The target is a bacterial Mrr restriction endonuclease-like protein.

Target sequence: MNNKKYYIWQLASFLASHNMKMSGEELAEHLNRNNFLTNYGTTYQGGRGTYKLIKETWKWVQEDLNLSDEAEKIANSFVKPDGTYAYQ

Starting nanobody, numbered sequentially along its chain: EVQLVESGGGLVQPGGSLTLSCAASGFTFSYDTMAWYRQAPGKKRELVAGIFSGGSTFYDDSVKGRFTISRDNAKNSVYLQMNSLRAEDTAVYYCARFSANPRTGYHEVWGQGTLVTVSS

Predicted starting complex, target first:
């Protein structure tokens, strides 16, 4: 469980440092290519399957770790097709 | 504290090859992105190649097909195989590590650099 959250956090930080963003669809493809599977051991099926993971990672960093600047990177690095941030 | 030490730079003729190594020391998390950057005289430092902790790689278009990044997590090392070198590849090459830490947040660690000179 925490392995995927750590991965999302460091990925978001890398994206932020390079002024890059990733759609939920791109994140799903990225996770699959890097062997980060769902809790059922299956591949991510499209971008919607990643939004819960992004939200849980944001919540963990913001609320449990009290690292607001870091949580902002997570919130701003992933976008939905309509241009809104994926964890919303 | 993580420290990065690059090695393997040197003088090489056009068309030649070099392998750069970057050894990490200190405590390392397995969830990081490792990358090579280069800075030529009078230019800004630019991203060359990177490798995510899960093994996926990315390359600047100018080196794609000529350079290969790889990592060995057991040795805490990342490598850059450079083939078909050109004069324009002359630069100081830097290894960098990007990670997240629950205590302090985002970390960037940089090595001191290794010089690659491609000249006749």

Nothing here is measured: all structures and effects on binding are a model's predictions.

## Variant 1: Ser56Pro, Phe98Tyr, Tyr106Ser

The binder's Ser56, in CDR2, hydrogen-bonds to target Asn34. In CDR3, Phe98 lies against target Phe14 and His18, while Tyr106 meets Ser13, Ser17 and Glu70. What happens when they become proline, tyrosine and serine?

Prediction: The modelled interface improves greatly, and all three replacements are carried forward. Pro56 rests on target His30 and Arg33, Tyr98 hydrogen-bonds to His18, and Ser106 to Ser13, Glu70 and Lys73. The new hydroxyls may suit these polar partners, though no single replacement can be credited.

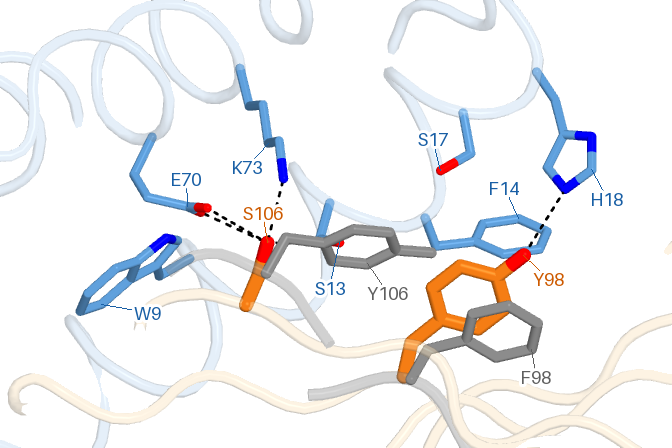
Tyr106Ser and Phe98Tyr (old side chains gray, new orange) with target residues in blue, including Ser13, Phe14, His18, Glu70 and Lys73. Each close-up shows one of several predicted models, with close polar atoms joined by dashes; some don't hold up in repeat predictions, and the text doesn't count them.

## Variant 2: Ser106Phe

Binder Ser106 now hydrogen-bonds to target Ser13, Glu70 and Lys73. How does phenylalanine fare there?

Prediction: By the model, this variant is far less likely to bind. It finds no reliable placement on the target, perhaps because the ring crowds a polar site and cannot supply serine's hydrogen bonds.

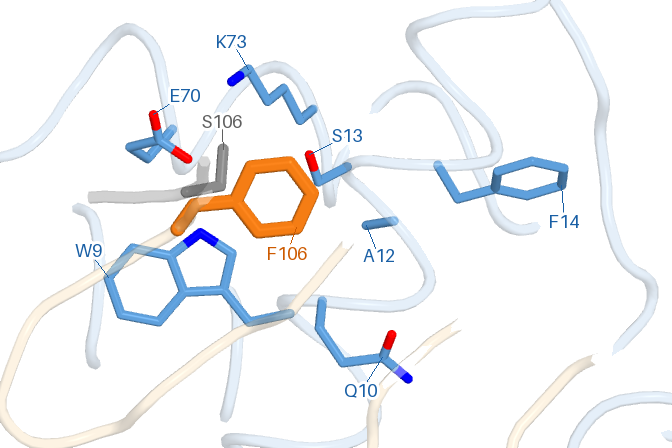
Ser106Phe, overlaid on the earlier design's pose, near target Ser13, Glu70 and Lys73.

## Variant 3: Thr33Leu

In CDR1, Thr33 touches target Phe14 and hydrogen-bonds to Gln10 through both backbone and side chain. What does leucine do in its place?

Prediction: The replacement is computed to be strongly unfavorable, and Thr33 stays. The complex is too uncertain to read contacts from, but leucine, branching farther from the backbone, may fit this spot poorly.

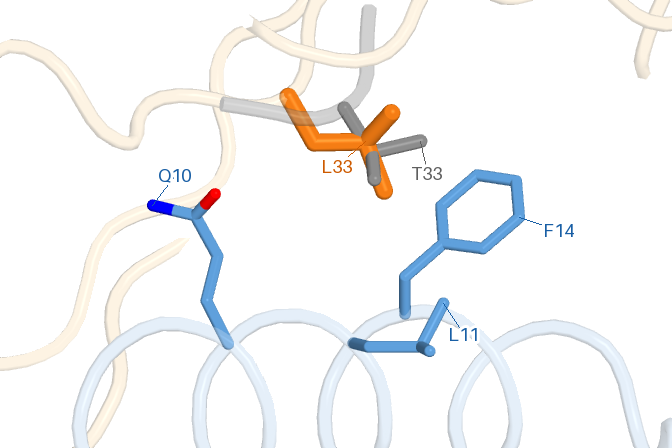
Thr33Leu beside target Gln10, Leu11 and Phe14.

## Variant 4: Ser53Pro

Ser53 of CDR2 makes backbone and side-chain hydrogen bonds with target Asn34. What follows if it becomes proline?

Prediction: The modelled interface deteriorates sharply. Pro53 keeps the backbone bond and touches target Tyr7, but binder Tyr31 loses its backbone bond to target Gln10. Proline's rigid ring may distort the loop and shift its neighbors.

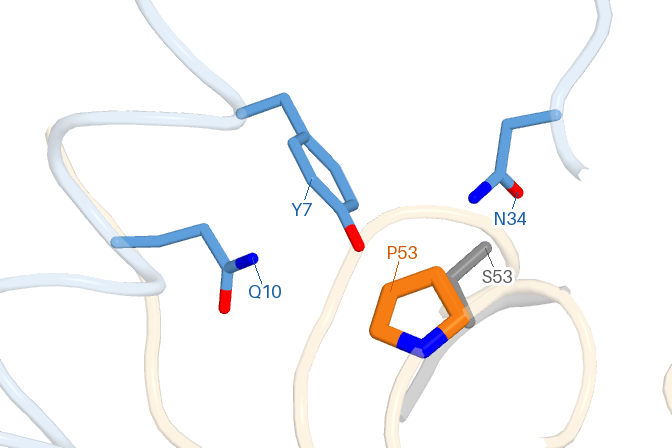
Ser53Pro with target Tyr7, Gln10 and Asn34.

## Variant 5: Ala100Val

Ala100, in CDR3, sits against target Trp9 and Gln10. Does the larger valine make a difference?

Prediction: The variant is more likely to bind, by the model, and becomes the best design so far. Valine has the same partners, so its extra methyl groups probably fill the space beside them more snugly.

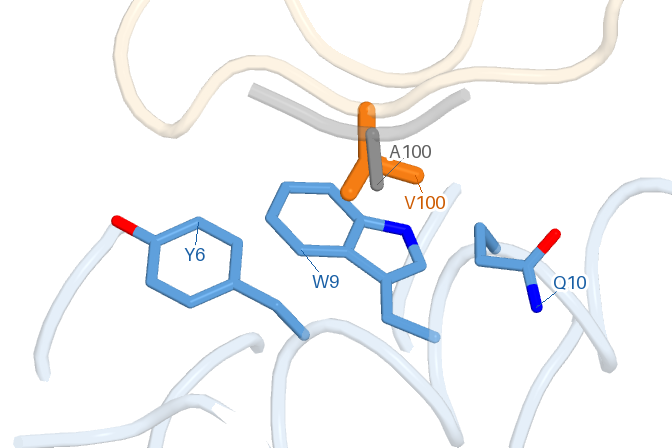
Ala100Val near target Tyr6, Trp9 and Gln10.

## Variant 6: Thr33Tyr

Binder Thr33 bonds to target Gln10 and contacts Phe14. How does tyrosine, with both a ring and a hydroxyl, compare?

Prediction: It is computed to be unfavorable and is dropped. Tyr33 touches target Phe14 but gives up the Gln10 bonds, and binder Tyr98 loses its bond to target His18. The ring is probably too bulky to sit as threonine does.

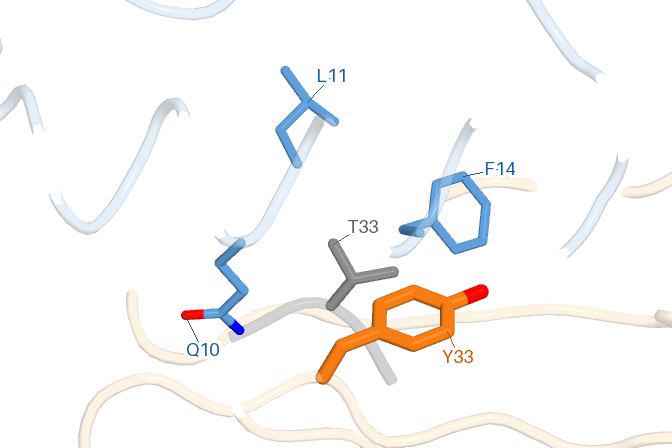
Thr33Tyr with target Gln10, Leu11 and Phe14.

## Variant 7: Asn101Asp

Asn101 of CDR3 only grazes target Trp9 and Leu67. What does a negative charge do here?

Prediction: The modelled interface is essentially unchanged, so Asn101 stays. Aspartate remains just as peripheral, which probably leaves its charge little to act on.

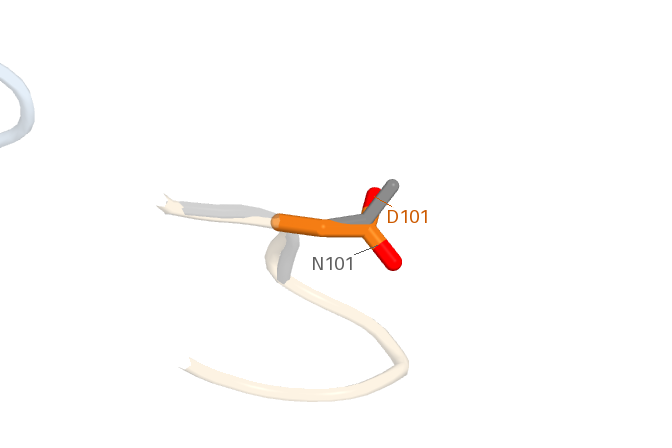
Asn101Asp, with no target residue near enough to draw.

## Variant 8: Thr33Ile, Phe58Tyr, Tyr98Leu

Binder Thr33 and Tyr98 both touch target Phe14, and hydrogen-bond to Gln10 and His18 respectively. Phe58, in CDR2, has no consistent partner. What comes of replacing all three?

Prediction: By the model, the variant is about as likely to bind as the best design so far, and is not adopted. Ile33 lies against target Gln10, Leu11 and Phe14, Tyr58 against Met20, and Leu98 against Ser13 and Phe14. Added packing may offset the lost hydrogen bonds, and isoleucine preserves threonine's branching at the beta carbon.

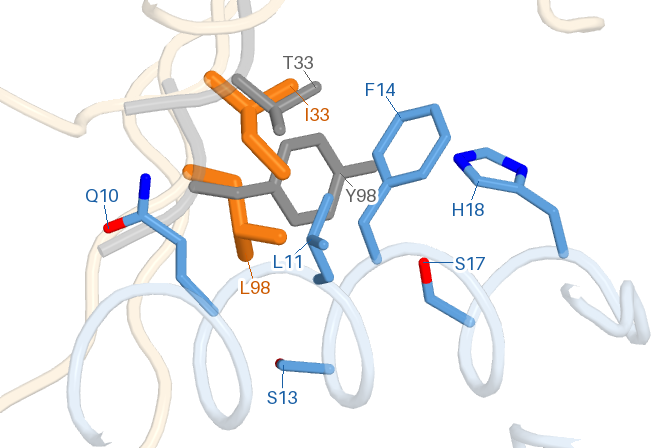
Thr33Ile and Tyr98Leu near target Gln10, Leu11, Ser13, Phe14 and His18.

## Variant 9: Asp32Leu, Tyr98Trp, Ser106Gly

Asp32 of CDR1 brushes target Gln10. Binder Tyr98 engages target Phe14 and His18, while Ser106 bonds to Ser13, Glu70 and Lys73. How do leucine, tryptophan and glycine perform together?

Prediction: The modelled interface deteriorates, and none is kept. Leu32 remains marginal, Trp98 covers target Ser13, Phe14, Ser17 and His18, and Gly106 retains only the backbone bond to Glu70. Lost hydrogen bonds may outweigh the broader packing, but the effects cannot be separated.

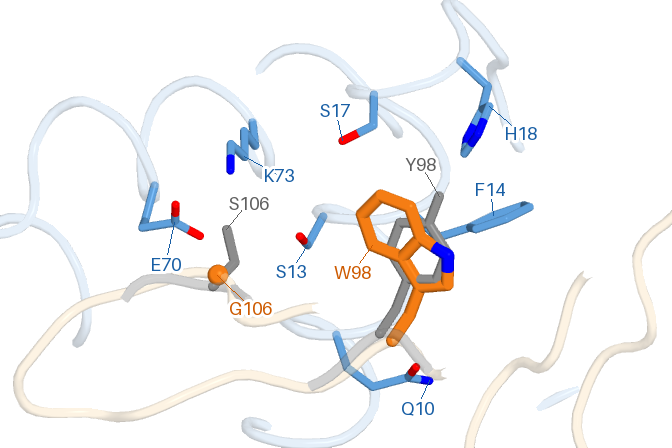
Tyr98Trp and Ser106Gly among target Ser13, Phe14, Ser17, His18, Glu70 and Lys73.

## Variant 10: Phe52Tyr

Phe52, in CDR2, nestles against target Leu11, Phe14 and His30. Does adding a hydroxyl matter?

Prediction: The replacement is computed to be roughly neutral, and Phe52 remains. Tyrosine makes the same contacts, suggesting that the ring does the work.

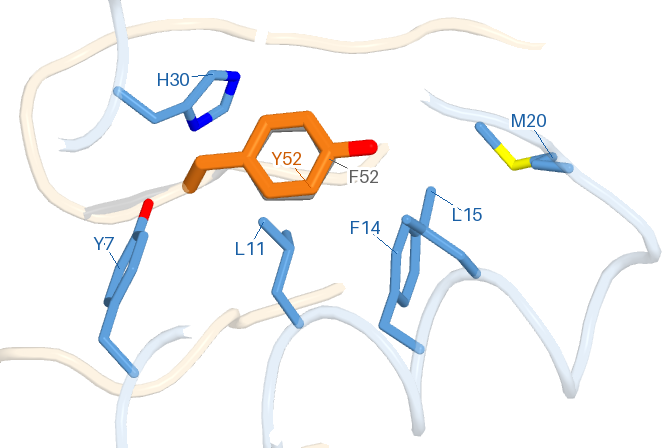
Phe52Tyr against target Leu11, Phe14 and His30.

## Variant 11: Tyr98Ile

Binder Tyr98 leans on target Phe14 and hydrogen-bonds to His18. What if isoleucine takes over?

Prediction: Binding becomes much less likely, by the model. Ile98 touches target Ser13 and Phe14 and forms a backbone bond to Gln10, while binder Tyr31 and Thr33 lose theirs to that residue. Since leucine is tolerated in variant 8, isoleucine's shape may matter more than the missing His18 bond.

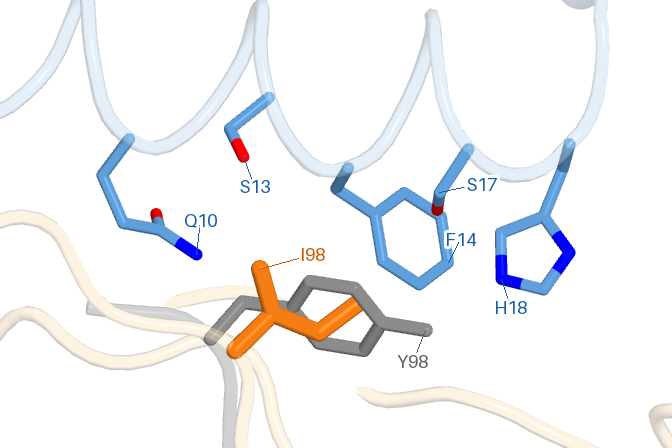
Tyr98Ile near target Gln10, Ser13, Phe14 and His18.

## Variant 12: Val100Met

Binder Val100 contacts target Trp9 and Gln10. What does the longer methionine bring?

Prediction: The modelled interface deteriorates greatly. Met100 also reaches target Tyr6 and Ser13, but binder Ser53, Pro56 and Tyr98 lose interactions with target Asn34, Arg33 and His18. The extra length may push the binder out of position.

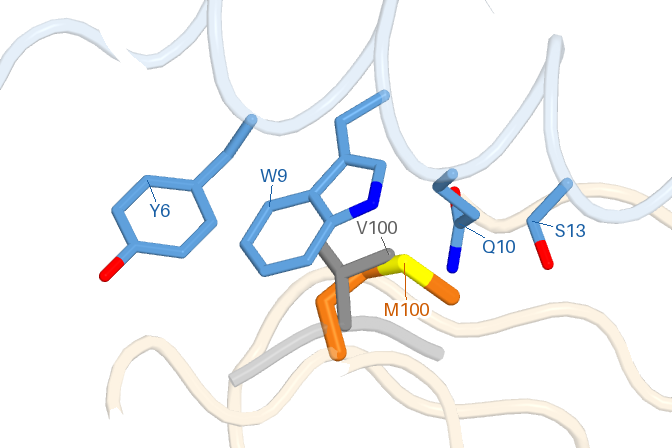
Val100Met with target Tyr6, Trp9, Gln10 and Ser13.

## Variant 13: Ser53Gln

Binder Ser53 hydrogen-bonds to target Asn34. How does a longer polar side chain behave there?

Prediction: The computed effect is negligible, so serine is retained. Gln53 loses the side-chain bond but has backbone bonds to target Tyr7 and Asn34 and rests against Tyr7, apparently an even trade.

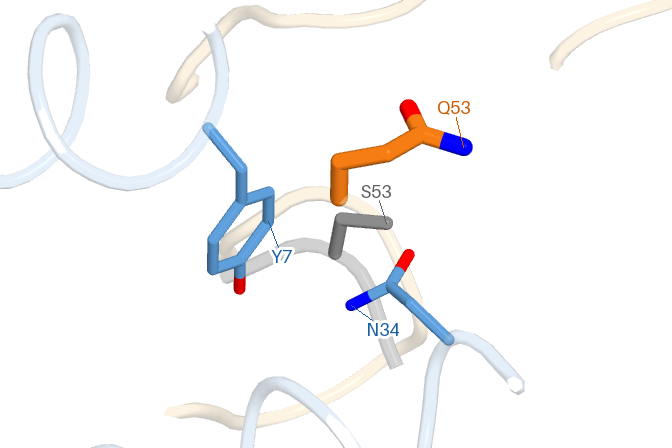
Ser53Gln beside target Tyr7 and Asn34.

## Variant 14: Asp32Pro, Tyr98Thr, Gly105Lys

Binder Asp32 skims target Gln10, and Gly105, in CDR3, skims Trp9, Leu67 and Glu70. Binder Tyr98 meets target Phe14 and His18. What is the joint effect of these replacements?

Prediction: The set is computed to be highly unfavorable and is discarded. With no dependable arrangement of the complex, contacts cannot show which replacement is responsible.

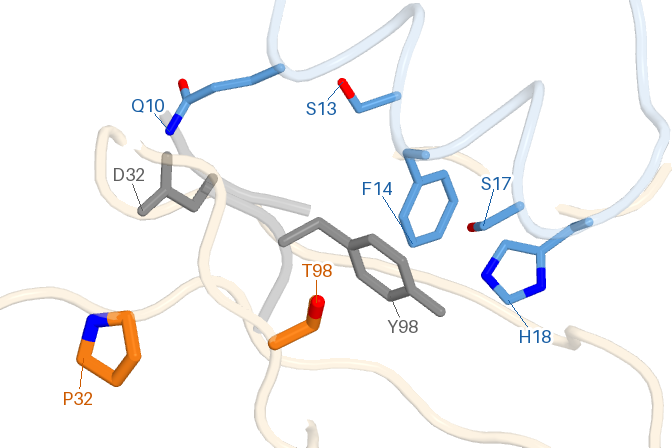
Tyr98Thr and Asp32Pro with target Gln10, Phe14 and His18.

## Variant 15: Pro102Tyr

Pro102 of CDR3 lies on target Tyr6 and Leu65. What changes with an aromatic ring?

Prediction: The modelled interface holds about steady, and proline stays. Tyrosine meets the same residues, so either ring seems to offer adequate nonpolar surface.

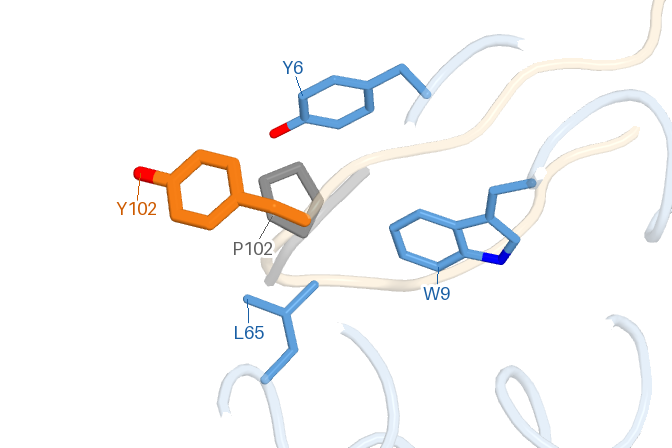
Pro102Tyr near target Tyr6, Trp9 and Leu65.

## Variant 16: Ser106Glu

Binder Ser106 bonds to target Ser13 and the oppositely charged Glu70 and Lys73. How is glutamate received?

Prediction: This variant is far less likely to bind, by the model. Glu106 keeps a bond to target Ser13 and forms a salt bridge with Lys73, but lies close to Glu70. Repulsion and added bulk probably outweigh the salt bridge.

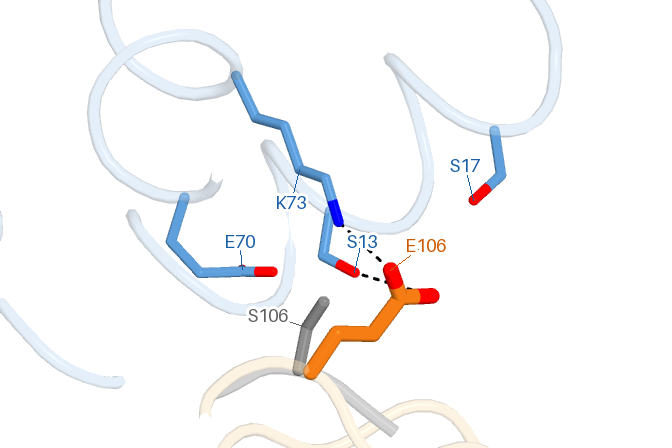
Ser106Glu among target Ser13, Ser17, Glu70 and Lys73.

## Variant 17: Glu108Ser

Glu108, in CDR3, scarcely reaches target Ser17. What does shortening it and removing its charge do?

Prediction: The replacement is computed to be about neutral and is not kept. Ser108 has no lasting target contact. Binder Tyr98 loses its bond to target His18, suggesting that this bond alone is not decisive.

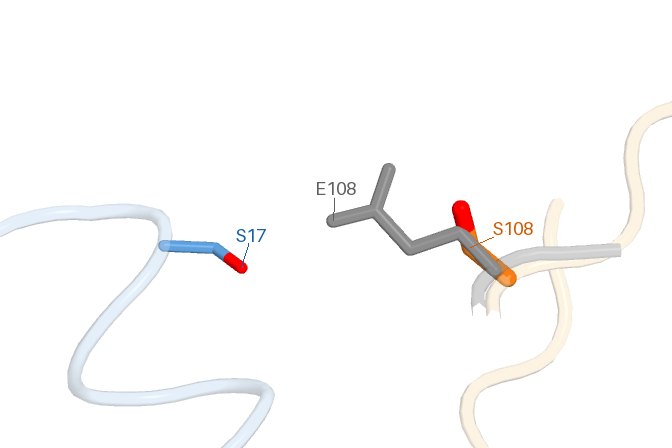
Glu108Ser near target Ser17.

## The final design

The best design overall carries Ser56Pro, Phe98Tyr, Ala100Val and Tyr106Ser. By the model, it is far more likely to bind than the starting nanobody, and its interface is predicted with moderate confidence.

Final sequence: EVQLVESGGGLVQPGGSLTLSCAASGFTFSYDTMAWYRQAPGKKRELVAGIFSGGPTFYDDSVKGRFTISRDNAKNSVYLQMNSLRAEDTAVYYCARYSVNPRTGSHEVWGQGTLVTVSS

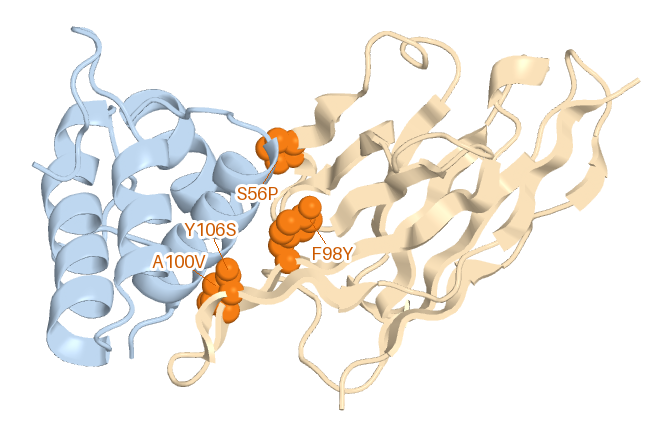
The final complex, with the target pale blue, the binder pale orange and side chains that differ from the start as orange spheres.

## What does this target want?

The predictions favor nonpolar and aromatic packing around target Phe14, supplied by binder Leu47, Phe52 and Tyr98, with tyrosine also accepted at 52. Hydrogen bonds surround this patch, from binder Tyr31 and Thr33 to target Gln10, Tyr37 and Tyr98 to His18, and Ser53 to Asn34. Binder Pro56 and Pro102 add flanking contacts.

They also favor compact side chains on the binder: a beta-branched residue such as threonine at 33, valine over alanine or methionine at 100, and a small, neutral serine at 106, facing target Ser13, Glu70 and Lys73. They argue against leucine or tyrosine at 33, proline at 53, isoleucine at 98, and bulk or negative charge at 106.